# Designing a nanobody against a BLUF domain: what each substitution did at the interface

The chemical problem here is a mixed surface. The target, a BLUF domain-containing protein from Caulobacteraceae, offers strands and loops with exposed backbone polar groups, a few greasy side chains, several arginines, and a helical patch where an acidic residue sits beside nonpolar ones. A binder has to cover the greasy parts without leaving the polar groups and charges unsatisfied. BLUF domains are best known as flavin-binding blue-light sensors.

Every structure and every outcome below was computed from predicted complexes and their interfaces; nothing was measured in a lab.

Target sequence: MRTEVGGLEQLIYISVAKGRAESAMQMSDILDQARPNNARDGVTGALTAVNGRFLQIIEGPAARLDDLLARLAEDERHRDLEILERRQVLGRTFADWDMVSPRLMPAEVNKLAVLLDEDRRDLDAYAPVFLDALARQSAVLDDSRSPSSSLPEGGASRSDGAGGASK

Starting nanobody: QVQLVETGGGSVQAGDSLTLSCAASERLSSNYLVGWYRQVPGKEREPVAALDLGDGDTNYADSVEGRFTISRDNAKNTMYLRMSSLKPEDTAVYYCAAQDPAGNVLSRLYWGQGTQVTVSS

A model of the two together, with the target as the first chain:
């Protein structure tokens, strides 16, 4: 359900991560801690780490974004939080995602790094990279939504004996 | 790229009805979100109503819910705001707004130039 008109905003921020920001374990911990508050507050978005920095797009009621930013300013897992852009919107870009970290291909990581090196501040430059990665993930998950069981690769897995053992 | 032109503003008395129109320079695809904002001098623009062109979902500010209706006419590339039971506090410049299709990241609002609505008590 869309939020009420007059409250919905989007913003993108960057910060300097402390420790190993690109660690899957640290990212998972951050997302696990954020989801209950974001679901309660009607906040959606995506978070990634690039070259030792967190890059996050969030959207929701303006007052809830203010509250979230205040909490992020006190979060010890990063420093130097900077809002690149914040704006009013009529609807959500990440409505299906309470807070996720897209799995980026190396080319997508490089594209975000280039945008940061170019000092791009507009959300429109960054969001397509997040959305493309999320759409790719959803396509993989759709294959796993077989009707009766979790056999997305039924007999057509990428390897006959090691499909589920990859990684 | 998309240009929006509002018409239909004017001066009316409290209790009257008025319908605003917003003509788009090109057909807006079903992925677009459209809406109306208003601005009183010295204050920030505030959203009034929104419409999802894809599923027809609508949303209204509390101050206008039940009195205002947003709609569209696909044949004419036109969006409307029907305002009934107008009050002096509805006096403002009304702006039409549109948000790009999802494939290009729907974060930029296109704005019209605005139309004045004045409601006398």
């Amino acid at each position: 359900m869309r939020t009420e008109v007059g409250g919905l905003e989007q913003l993108i921020y960057i910060s300097v991560a402390k420790g190993r920001a690109e660690s899957a374990m640290q990212m998972s911990d951050i997302l696990d801690q954020a989801r209950p508050n974001n679901a309660r507050d009607g906040v959606t978005g995506a978070l990634t780490a690039v070259n030792g920095r967190f890059l996050q797009i969030i959207e929701g009621p303006a007052a809830r974004l203010d509250d979230l930013l205040a909490r992020l300013a006190e979060d010890e897992r990063h420093r130097d939080l900077e809002i690149l852009e914040r704006r009013q919107v009529l609807g959500r870009t990440f409505a299906d995602w309470d807070m996720v970290s897209p799995r980026l291909m190396p080319a997508e990581v490089n594209k975000l790094a280039v945008l940061l090196d170019e000092d791009r501040r507009d959300l429109d430059a960054y969001a397509p990279v997040f959305l493309d990665a999320l759409a790719r993930q959803s396509a993989v998950l759709d294959d796993s939504r077989s009707p009766s069981s979790s056999l997305p690769e039924g007999g057509a897995s990428r390897s006959d004996g090691a499909g589920g053992a990859s990684k | 790229q998309v240009q929006l032109v509002e018409t239909g503003g004017g001066s009316v008395q409290a209790g009257d009805s008025l319908t605003l129109s917003c003509a788009a320079s090109e057909r807006l695809s079903s992925n677009y979100l459209v809406g109306w904002y208003r601005q009183v001098p010295g204050k920030e623009r505030e959203p009034v109503a929104a419409l999802d062109l894809g599923d027809g979902d609508t949303n209204y500010a509390d101050s206008v819910e039940g009195r205002f209706t947003i709609s569209r006419d696909n044949a004419k590339n036109t969006m409307y705001l029907r305002m009934s039971s107008l009050k002096p506090e509805d006096t403002a410049v009304y702006y039409c707004a549109a948000q790009d299709p999802a494939g290009n990241v729907l974060s930029r609002l296109y704005w019209g130039q605005g139309t004045q609505v004045t409601v006398s008590s």

Numbering runs sequentially along each chain, so it won't match standard antibody schemes.

In the starting model, the binder's Leu33 (CDR1) packed on the target's Arg2 and Leu90. In CDR2, Asp52 formed a salt bridge with the target's Arg2, and Asn59 worked near Thr3 and Val5. CDR3 did the most: Gln99 bonded to the backbone of the target's Leu90 and Gly91, Val105 touched Pro128, Ser107 bonded to Arg87, Arg108 paired with Asp124, and Leu109 packed on Gln88 and Leu90. Framework residues Tyr37 and Pro47 added packing.

Each mutant below is compared with the incumbent, meaning the best design so far. A substitution is carried forward only when its mutant replaces the incumbent.

## 1. Asparagine 59 to glycine

Asn59, in the binder's CDR2, used its side chain to hydrogen-bond to the backbone of the target's Thr3, and it packed on Val5.

Computationally, the binder carrying asparagine 59 to glycine bound unfavorably compared with the incumbent, by a plain margin, so Asn59 stayed. The model gave no trustworthy placement for Gly59, so its new contacts can't be read. The likely reason is that glycine has no side chain to supply either the hydrogen bond or the packing.

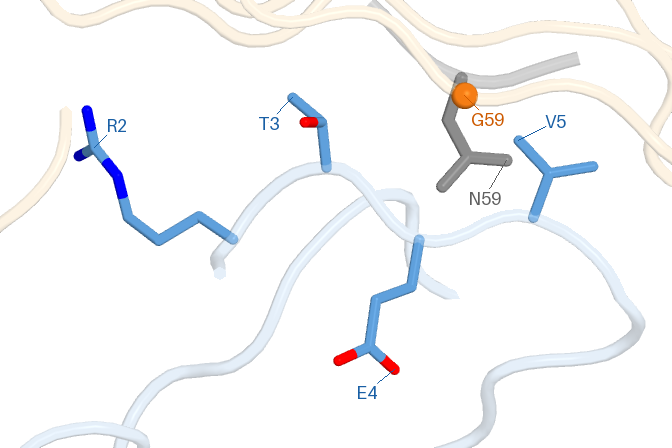
Close-up of asparagine 59 to glycine, with the old side chain in gray, the new residue in orange and the target's Arg2, Thr3, Glu4 and Val5 in blue. The close-ups each come from a single predicted structure, whose polar contacts are dashed; the text follows the consensus of the predictions, so the two can differ.

## 2. Leucine 33 to asparagine

Leu33, in CDR1, packed on the target's Arg2 and Leu90.

The leucine 33 to asparagine change was predicted to hurt binding, again plainly, and the incumbent kept its leucine. The pose around Asn33 was too uncertain to interpret. Asparagine is polar, so it was probably a poor partner for the greasy Leu90.

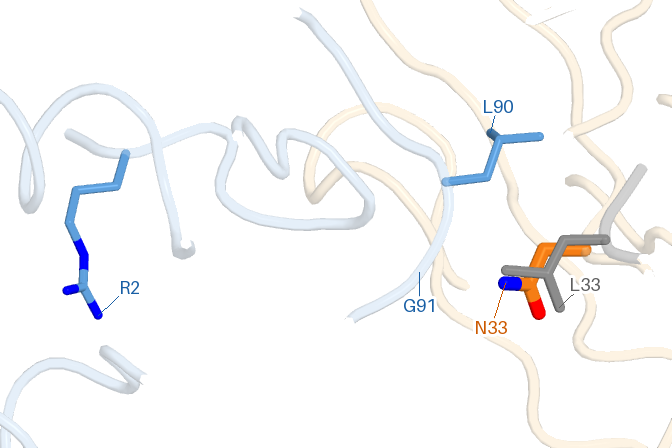
Close-up of leucine 33 to asparagine, with the target's Arg2, Leu90 and Gly91 drawn.

## 3. Leucine 106 to isoleucine and serine 107 to arginine

Both positions are in CDR3. Leu106 made only marginal contact with the target's Thr93, while Ser107 hydrogen-bonded to Arg87.

The variant with both substitutions was predicted to be a stronger binder than the incumbent, by a plain margin, and it became the new incumbent. Ile106 now packed on the target's Val89, Gly91, Arg92 and Thr93, and its backbone hydrogen-bonded to Arg87 and Thr93. Arg107 lay against Asp124, where opposite charges may have helped. The two changes came together, so the gain can't be divided between them.

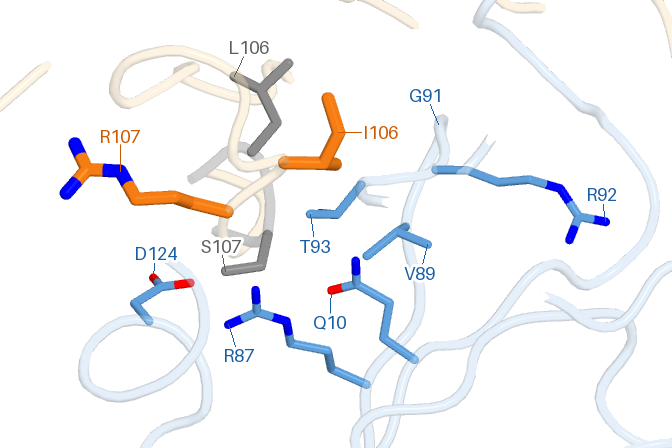
Close-up of leucine 106 to isoleucine and serine 107 to arginine, with the target's Gln10, Arg87, Val89, Gly91, Arg92, Thr93 and Asp124 drawn.

## 4. Asparagine 59 to glutamate

In this incumbent, the side chain of Asn59 hydrogen-bonded to both the backbone and the side chain of the target's Thr3, and it still packed on Val5.

Computationally, the binder carrying asparagine 59 to glutamate bound comparably to the incumbent, which therefore stayed as it was. Glu59 lost both hydrogen bonds but kept the packing on Val5. Keeping a side chain over Val5 may have been enough to offset the lost bonds.

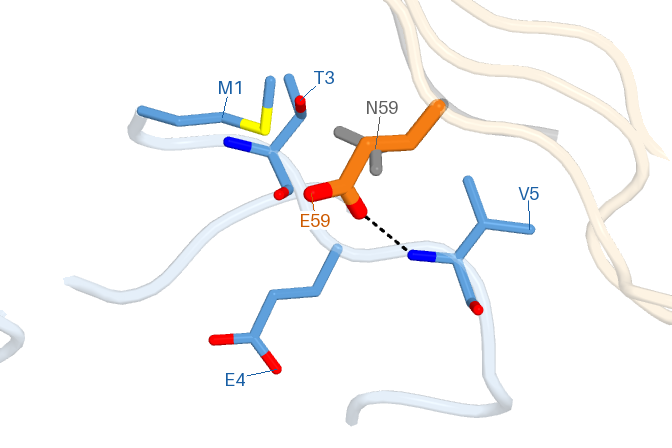
Close-up of asparagine 59 to glutamate, with the target's Met1, Thr3, Glu4 and Val5 drawn.

## 5. Alanine 50 to tyrosine

Ala50 sits in CDR2, and its small side chain packed on the target's Thr3.

The alanine 50 to tyrosine change was predicted to hurt binding badly, and it was dropped. No reliable pose emerged for Tyr50. A bulky aromatic ring probably didn't fit where a methyl group had been.

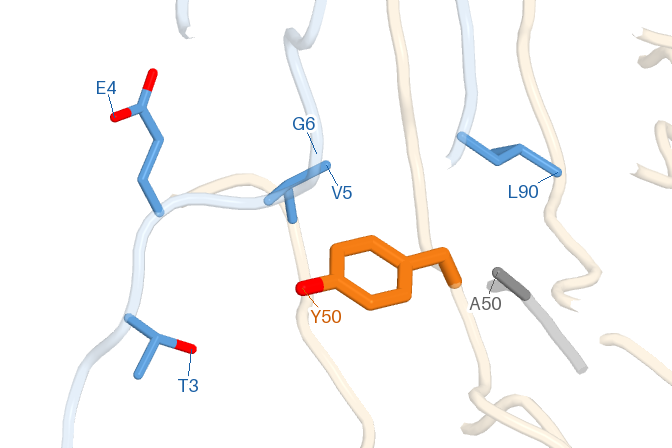
Close-up of alanine 50 to tyrosine, with the target's Thr3, Glu4, Val5, Gly6 and Leu90 drawn.

## 6. Leucine 109 to proline

Leu109, late in CDR3, packed on the target's Gln88 and Leu90.

The leucine 109 to proline variant was predicted to be a far stronger binder than the incumbent, and it took over that role. Pro109 itself made less contact than leucine had, only grazing Arg87 and Gln88. Elsewhere, Tyr37 packed on the target's Gln88, Ile106 reached Met1, and the backbone of Arg108 hydrogen-bonded to Asp124. Proline stiffens a backbone, so the benefit may have come from the loop's shape rather than from direct contact.

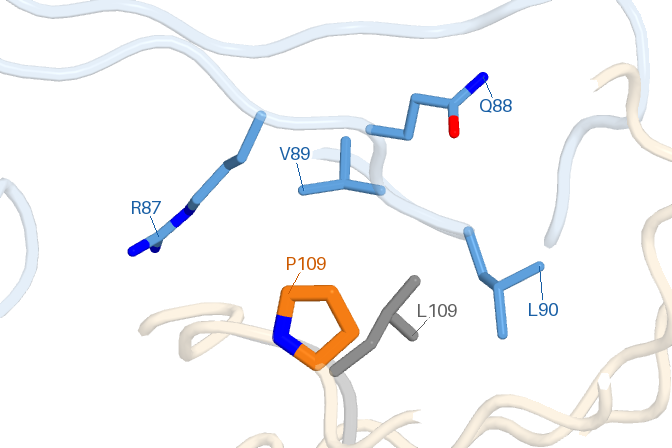
Close-up of leucine 109 to proline, with the target's Arg87, Gln88, Val89 and Leu90 drawn.

## 7. Valine 34 to tryptophan and isoleucine 106 to tryptophan

Val34, in CDR1, hardly met the target's Leu90. Ile106 packed on Met1, Val89, Gly91 and Arg92, with backbone hydrogen bonds to Arg87 and Thr93.

Computationally, the binder carrying both tryptophans bound far less favorably than the incumbent, and neither was kept. The whole pose shifted. Trp106 packed on the target's Gln10, Arg87, Thr93, Asp124, Ala127 and Leu131, while Trp34 added almost nothing. Leu33 lost Thr3, and Val105 lost Ala127 and Pro128. Gln99, Ala97 and Pro101 picked up contacts around Leu90 and Gly91. The contacts don't settle why the prediction fell so far, or which tryptophan was responsible.

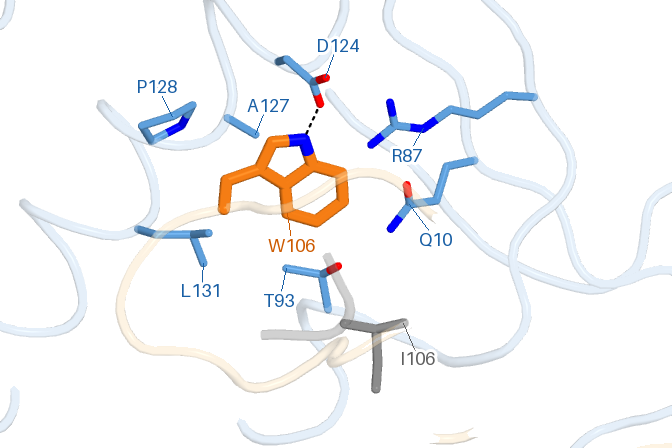
Close-up of isoleucine 106 to tryptophan, with the old binder laid onto the new pose and the target's Gln10, Arg87, Thr93, Asp124, Ala127, Pro128 and Leu131 drawn.

## 8. Proline 109 to tyrosine

Pro109 was only brushing the target's Arg87 and Gln88.

The proline 109 to tyrosine change was predicted to hurt binding severely, so proline remained. Tyr109 had no dependable position in the model. Tyrosine lacks proline's rigidity and is much bulkier, and either difference could be to blame.

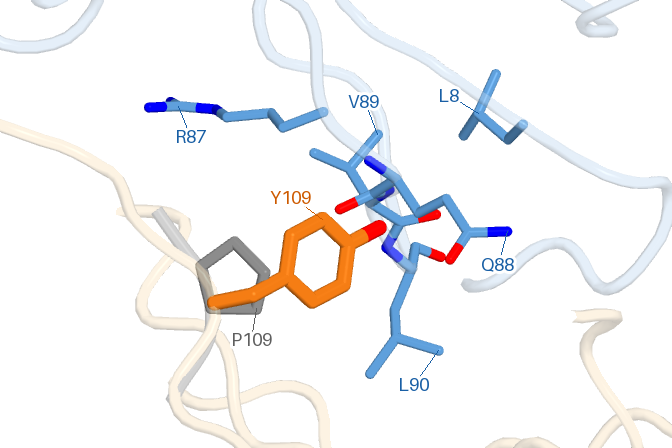
Close-up of proline 109 to tyrosine, laid onto the earlier design's pose, with the target's Leu8, Arg87, Gln88, Val89 and Leu90 drawn.

## 9. Glutamine 99 to glutamate

Gln99, in CDR3, packed on the target's Val89, and its side chain hydrogen-bonded to the backbone of Leu90.

The glutamine 99 to glutamate variant was predicted to be a far weaker binder than the incumbent and was set aside. The model couldn't place Glu99 with any confidence. The two side chains are close in size, so the likely culprit is a negative charge replacing a neutral amide.

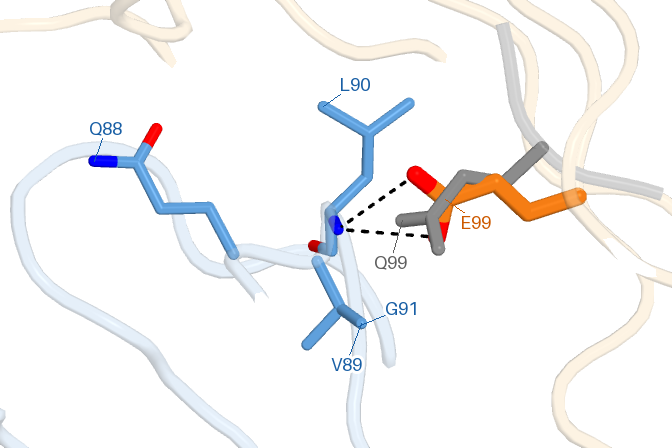
Close-up of glutamine 99 to glutamate, with the target's Gln88, Val89, Leu90 and Gly91 drawn.

## 10. Arginine 108 to histidine

Arg108, in CDR3, formed a salt bridge with the target's Glu85 and packed on Arg87 despite the like charge there. Its backbone hydrogen-bonded to Asp124.

Computationally, the binder carrying arginine 108 to histidine bound much less favorably than the incumbent, which kept its arginine. His108 retained only the packing on Arg87. Ile106 also lost Met1 and its backbone bond to Thr93. New contacts from Leu33 and Asp52 to the target's Arg2, and from Asp57 to Met1, evidently didn't compensate. Histidine is shorter and usually neutral, which probably explains the missing salt bridge.

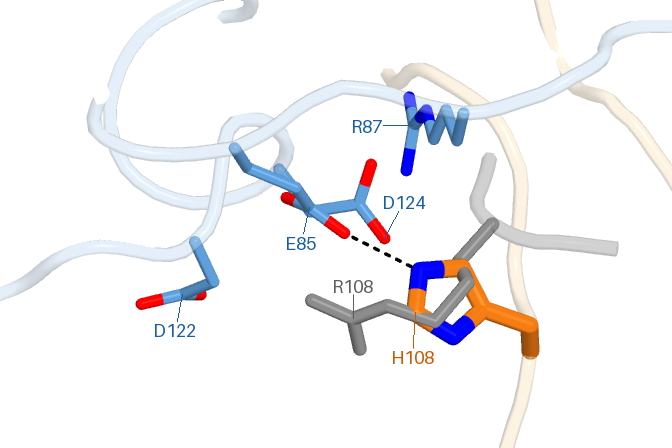
Close-up of arginine 108 to histidine, with the target's Glu85, Arg87, Asp122 and Asp124 drawn.

## 11. Glycine 35 to valine

Gly35, at the end of CDR1, came only just within reach of the target's Leu90.

The glycine 35 to valine change was predicted to hurt binding by a large margin, and glycine was retained. Val35 could not be positioned reliably. So slight an original contact explains little by itself, though the added bulk may have disturbed a tight spot.

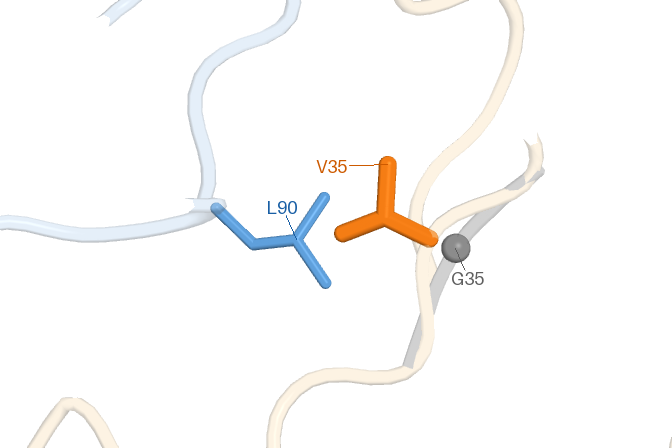
Close-up of glycine 35 to valine, laid onto the earlier design's pose, with the target's Leu90 drawn.

## 12. Glutamine 99 to isoleucine

Gln99 was still packing on the target's Val89 and hydrogen-bonding to the backbone of Leu90.

The glutamine 99 to isoleucine variant was predicted to be a far weaker binder than the incumbent, so glutamine stayed. Once more there was no pose worth reading at this position. Isoleucine can pack, but its side chain can't hydrogen-bond, which probably left the backbone of Leu90 without its partner.

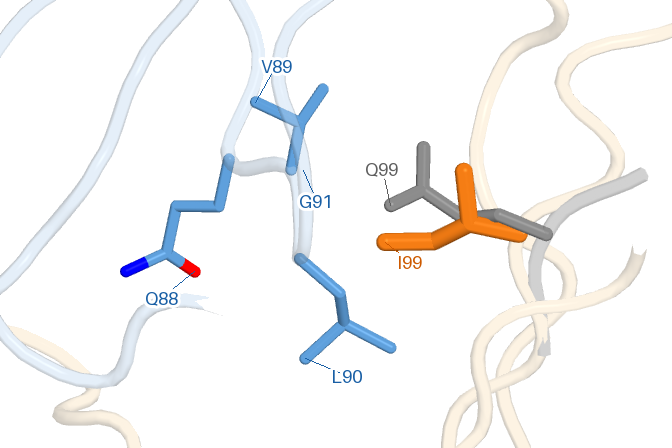
Close-up of glutamine 99 to isoleucine, laid onto the earlier design's pose, with the target's Gln88, Val89, Leu90 and Gly91 drawn.

## 13. Arginine 107 to glycine and proline 109 to arginine

Arg107 lay against the target's Asp124, and Pro109 skimmed Arg87 and Gln88.

Computationally, the binder carrying both substitutions bound far less favorably than the incumbent, and both were discarded. Neither new residue had a credible placement. Glycine gives up the side chain facing Asp124, and Arg109 would bring positive charge near the target's Arg87, but this mutant can't say which mattered.

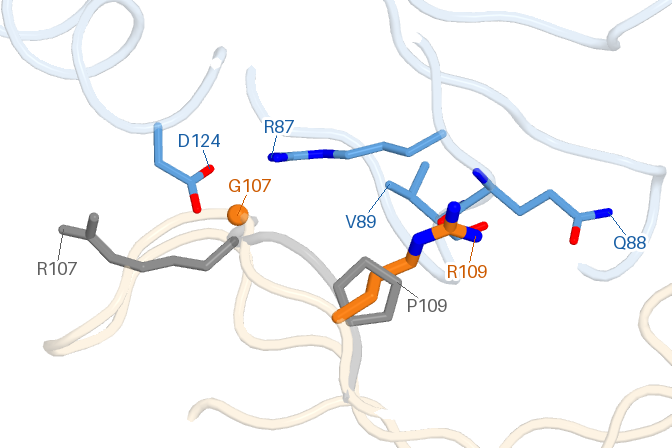
Close-up of proline 109 to arginine and arginine 107 to glycine, laid onto the earlier design's pose, with the target's Arg87, Gln88, Val89 and Asp124 drawn.

## 14. Arginine 107 to tyrosine

Arg107 was again the starting point, with Asp124 as its one target contact.

The arginine 107 to tyrosine change was predicted to help binding, by a plain margin, and this mutant became the incumbent. The pose shifted, and Tyr107 packed on the target's Thr93, Asp124, Ala127, Pro128 and Leu131, with a backbone hydrogen bond to Asp124. Gln99 gained a bond to the backbone of Gly91, and Pro101 engaged Gly91 and Thr93. In exchange, Val105 let go of Ala127 and Pro128, and Ile106 left Met1. A broad aromatic side chain probably suits this largely nonpolar helical patch better than a charged one.

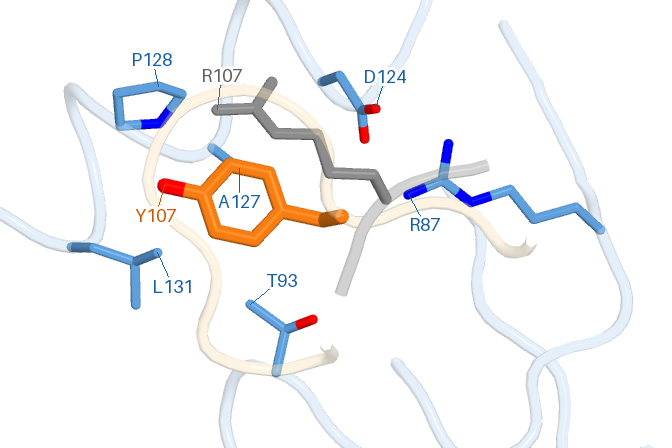
Close-up of arginine 107 to tyrosine, with the target's Arg87, Thr93, Asp124, Ala127, Pro128 and Leu131 drawn.

## 15. Leucine 33 to valine

Leu33 now packed on the target's Thr3 and Leu90.

The leucine 33 to valine variant was predicted to be a weaker binder than the incumbent, plainly so, and was not adopted. Val33 kept both contacts and added Met1, while Pro101 gained Arg92. The contacts therefore don't explain the drop; valine's smaller side chain may simply fill the space less well.

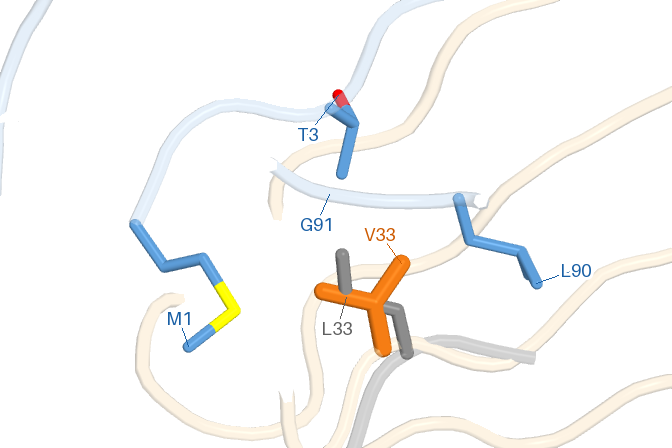
Close-up of leucine 33 to valine, with the target's Met1, Thr3, Leu90 and Gly91 drawn.

## 16. Proline 109 to tyrosine, in the new background

With Tyr107 in place, Pro109 packed on the target's Val89.

Computationally, the binder carrying proline 109 to tyrosine bound far less favorably than the incumbent, and proline was kept. As in the earlier background, Tyr109 had no pose to trust. Loss of proline's rigidity, added bulk, or both remain the plausible reasons.

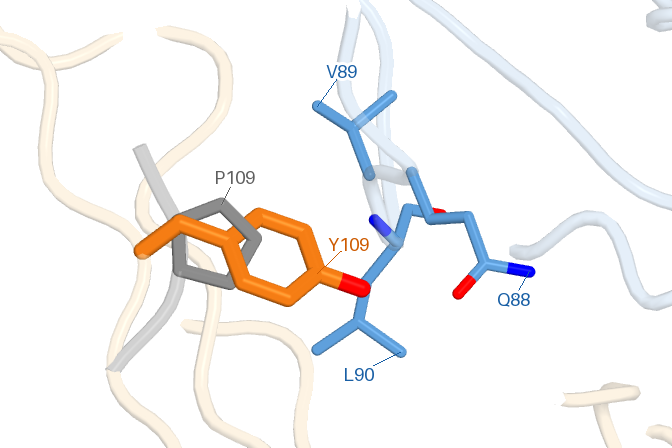
Close-up of proline 109 to tyrosine, laid onto the earlier design's pose, with the target's Gln88, Val89 and Leu90 drawn.

## 17. Alanine 50 to isoleucine

Ala50 was still packing on the target's Thr3.

The alanine 50 to isoleucine change was predicted to be neutral for binding, so the incumbent stood. Ile50 packed on Thr3 and Val5, Asp57 hydrogen-bonded to Thr3, Asn59 packed on Thr3, and Pro109 touched Leu90. Isoleucine is much smaller than tyrosine, which may be why it was tolerated, but the extra contacts brought no predicted gain.

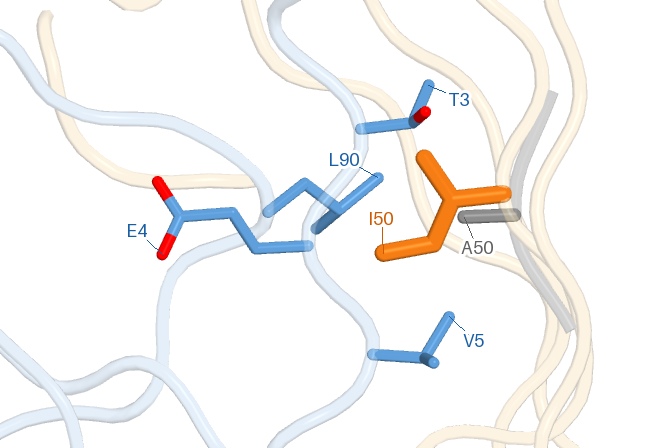
Close-up of alanine 50 to isoleucine, with the target's Thr3, Glu4, Val5 and Leu90 drawn.

## 18. Tyrosine 107 to aspartate

Tyr107 covered the target's Thr93, Asp124, Ala127, Pro128 and Leu131, and its backbone bonded to Asp124.

The tyrosine 107 to aspartate variant was predicted to be a far weaker binder than the incumbent, and it was rejected. Asp107 barely reached Arg87. Pro101 lost its backbone bond to Thr93, and Arg108 lost both its packing on Arg87 and its backbone bond to Asp124. Aspartate gives up the aromatic surface and puts a negative charge near the acidic Asp124, a likely double penalty.

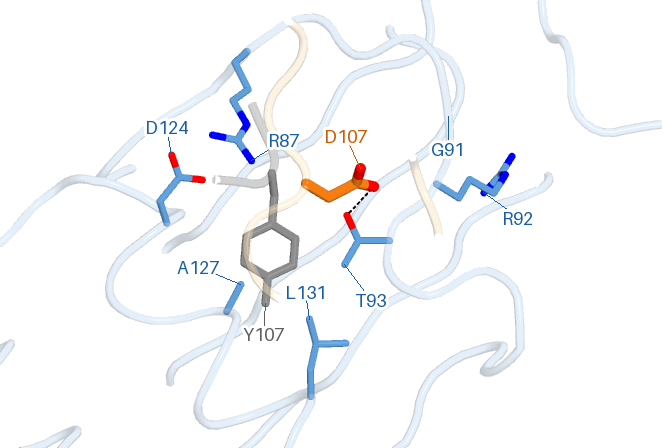
Close-up of tyrosine 107 to aspartate, with the target's Arg87, Gly91, Arg92, Thr93, Asp124, Ala127 and Leu131 drawn.

## The final design

The best design overall was the mutant from section 14. It differs from the starting nanobody by Ile106, Tyr107 and Pro109, and it was predicted to bind far better than that start, with a confidently modelled interface.

Final nanobody: QVQLVETGGGSVQAGDSLTLSCAASERLSSNYLVGWYRQVPGKEREPVAALDLGDGDTNYADSVEGRFTISRDNAKNTMYLRMSSLKPEDTAVYYCAAQDPAGNVIYRPYWGQGTQVTVSS

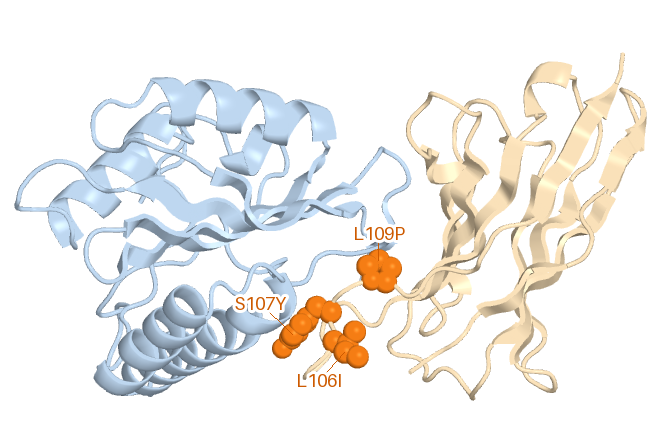
The whole final complex, with the target in pale blue, the binder in pale orange and the side chains that differ from the start as orange spheres.

## What this target wants from a binder

The predictions favor a CDR3 that does several jobs at once. Position 107 should carry a broad aromatic side chain: tyrosine covered the target's Ala127, Pro128 and Leu131 and was predicted to beat arginine, while aspartate fared very badly beside Asp124. Position 108 favors arginine over histidine, consistent with a need for positive charge near the target's acidic residues. Position 99 favors glutamine, whose neutral side chain can bond to the backbone of Leu90 and Gly91; neither a charged nor a purely greasy replacement held up. Position 109 favors proline over leucine and tyrosine, probably for loop shape more than for contact.

Around CDR1 and CDR2, the target's Leu90, Thr3 and Val5 ask for modest, well-fitted side chains. Leucine was the best of the three residues tried at 33. Position 50 tolerated alanine or isoleucine but not tyrosine, and 59 accepted asparagine or glutamate but not glycine. Glycine 35 is best left alone.

Some doubts remain. Isoleucine 106 was never tested apart from its neighbor, and the tryptophan there was tried only alongside a second one. Still, the predictions advise against oversized aromatics at tight positions, negative charge facing Asp124, and judging a substitution by the number of contacts it adds.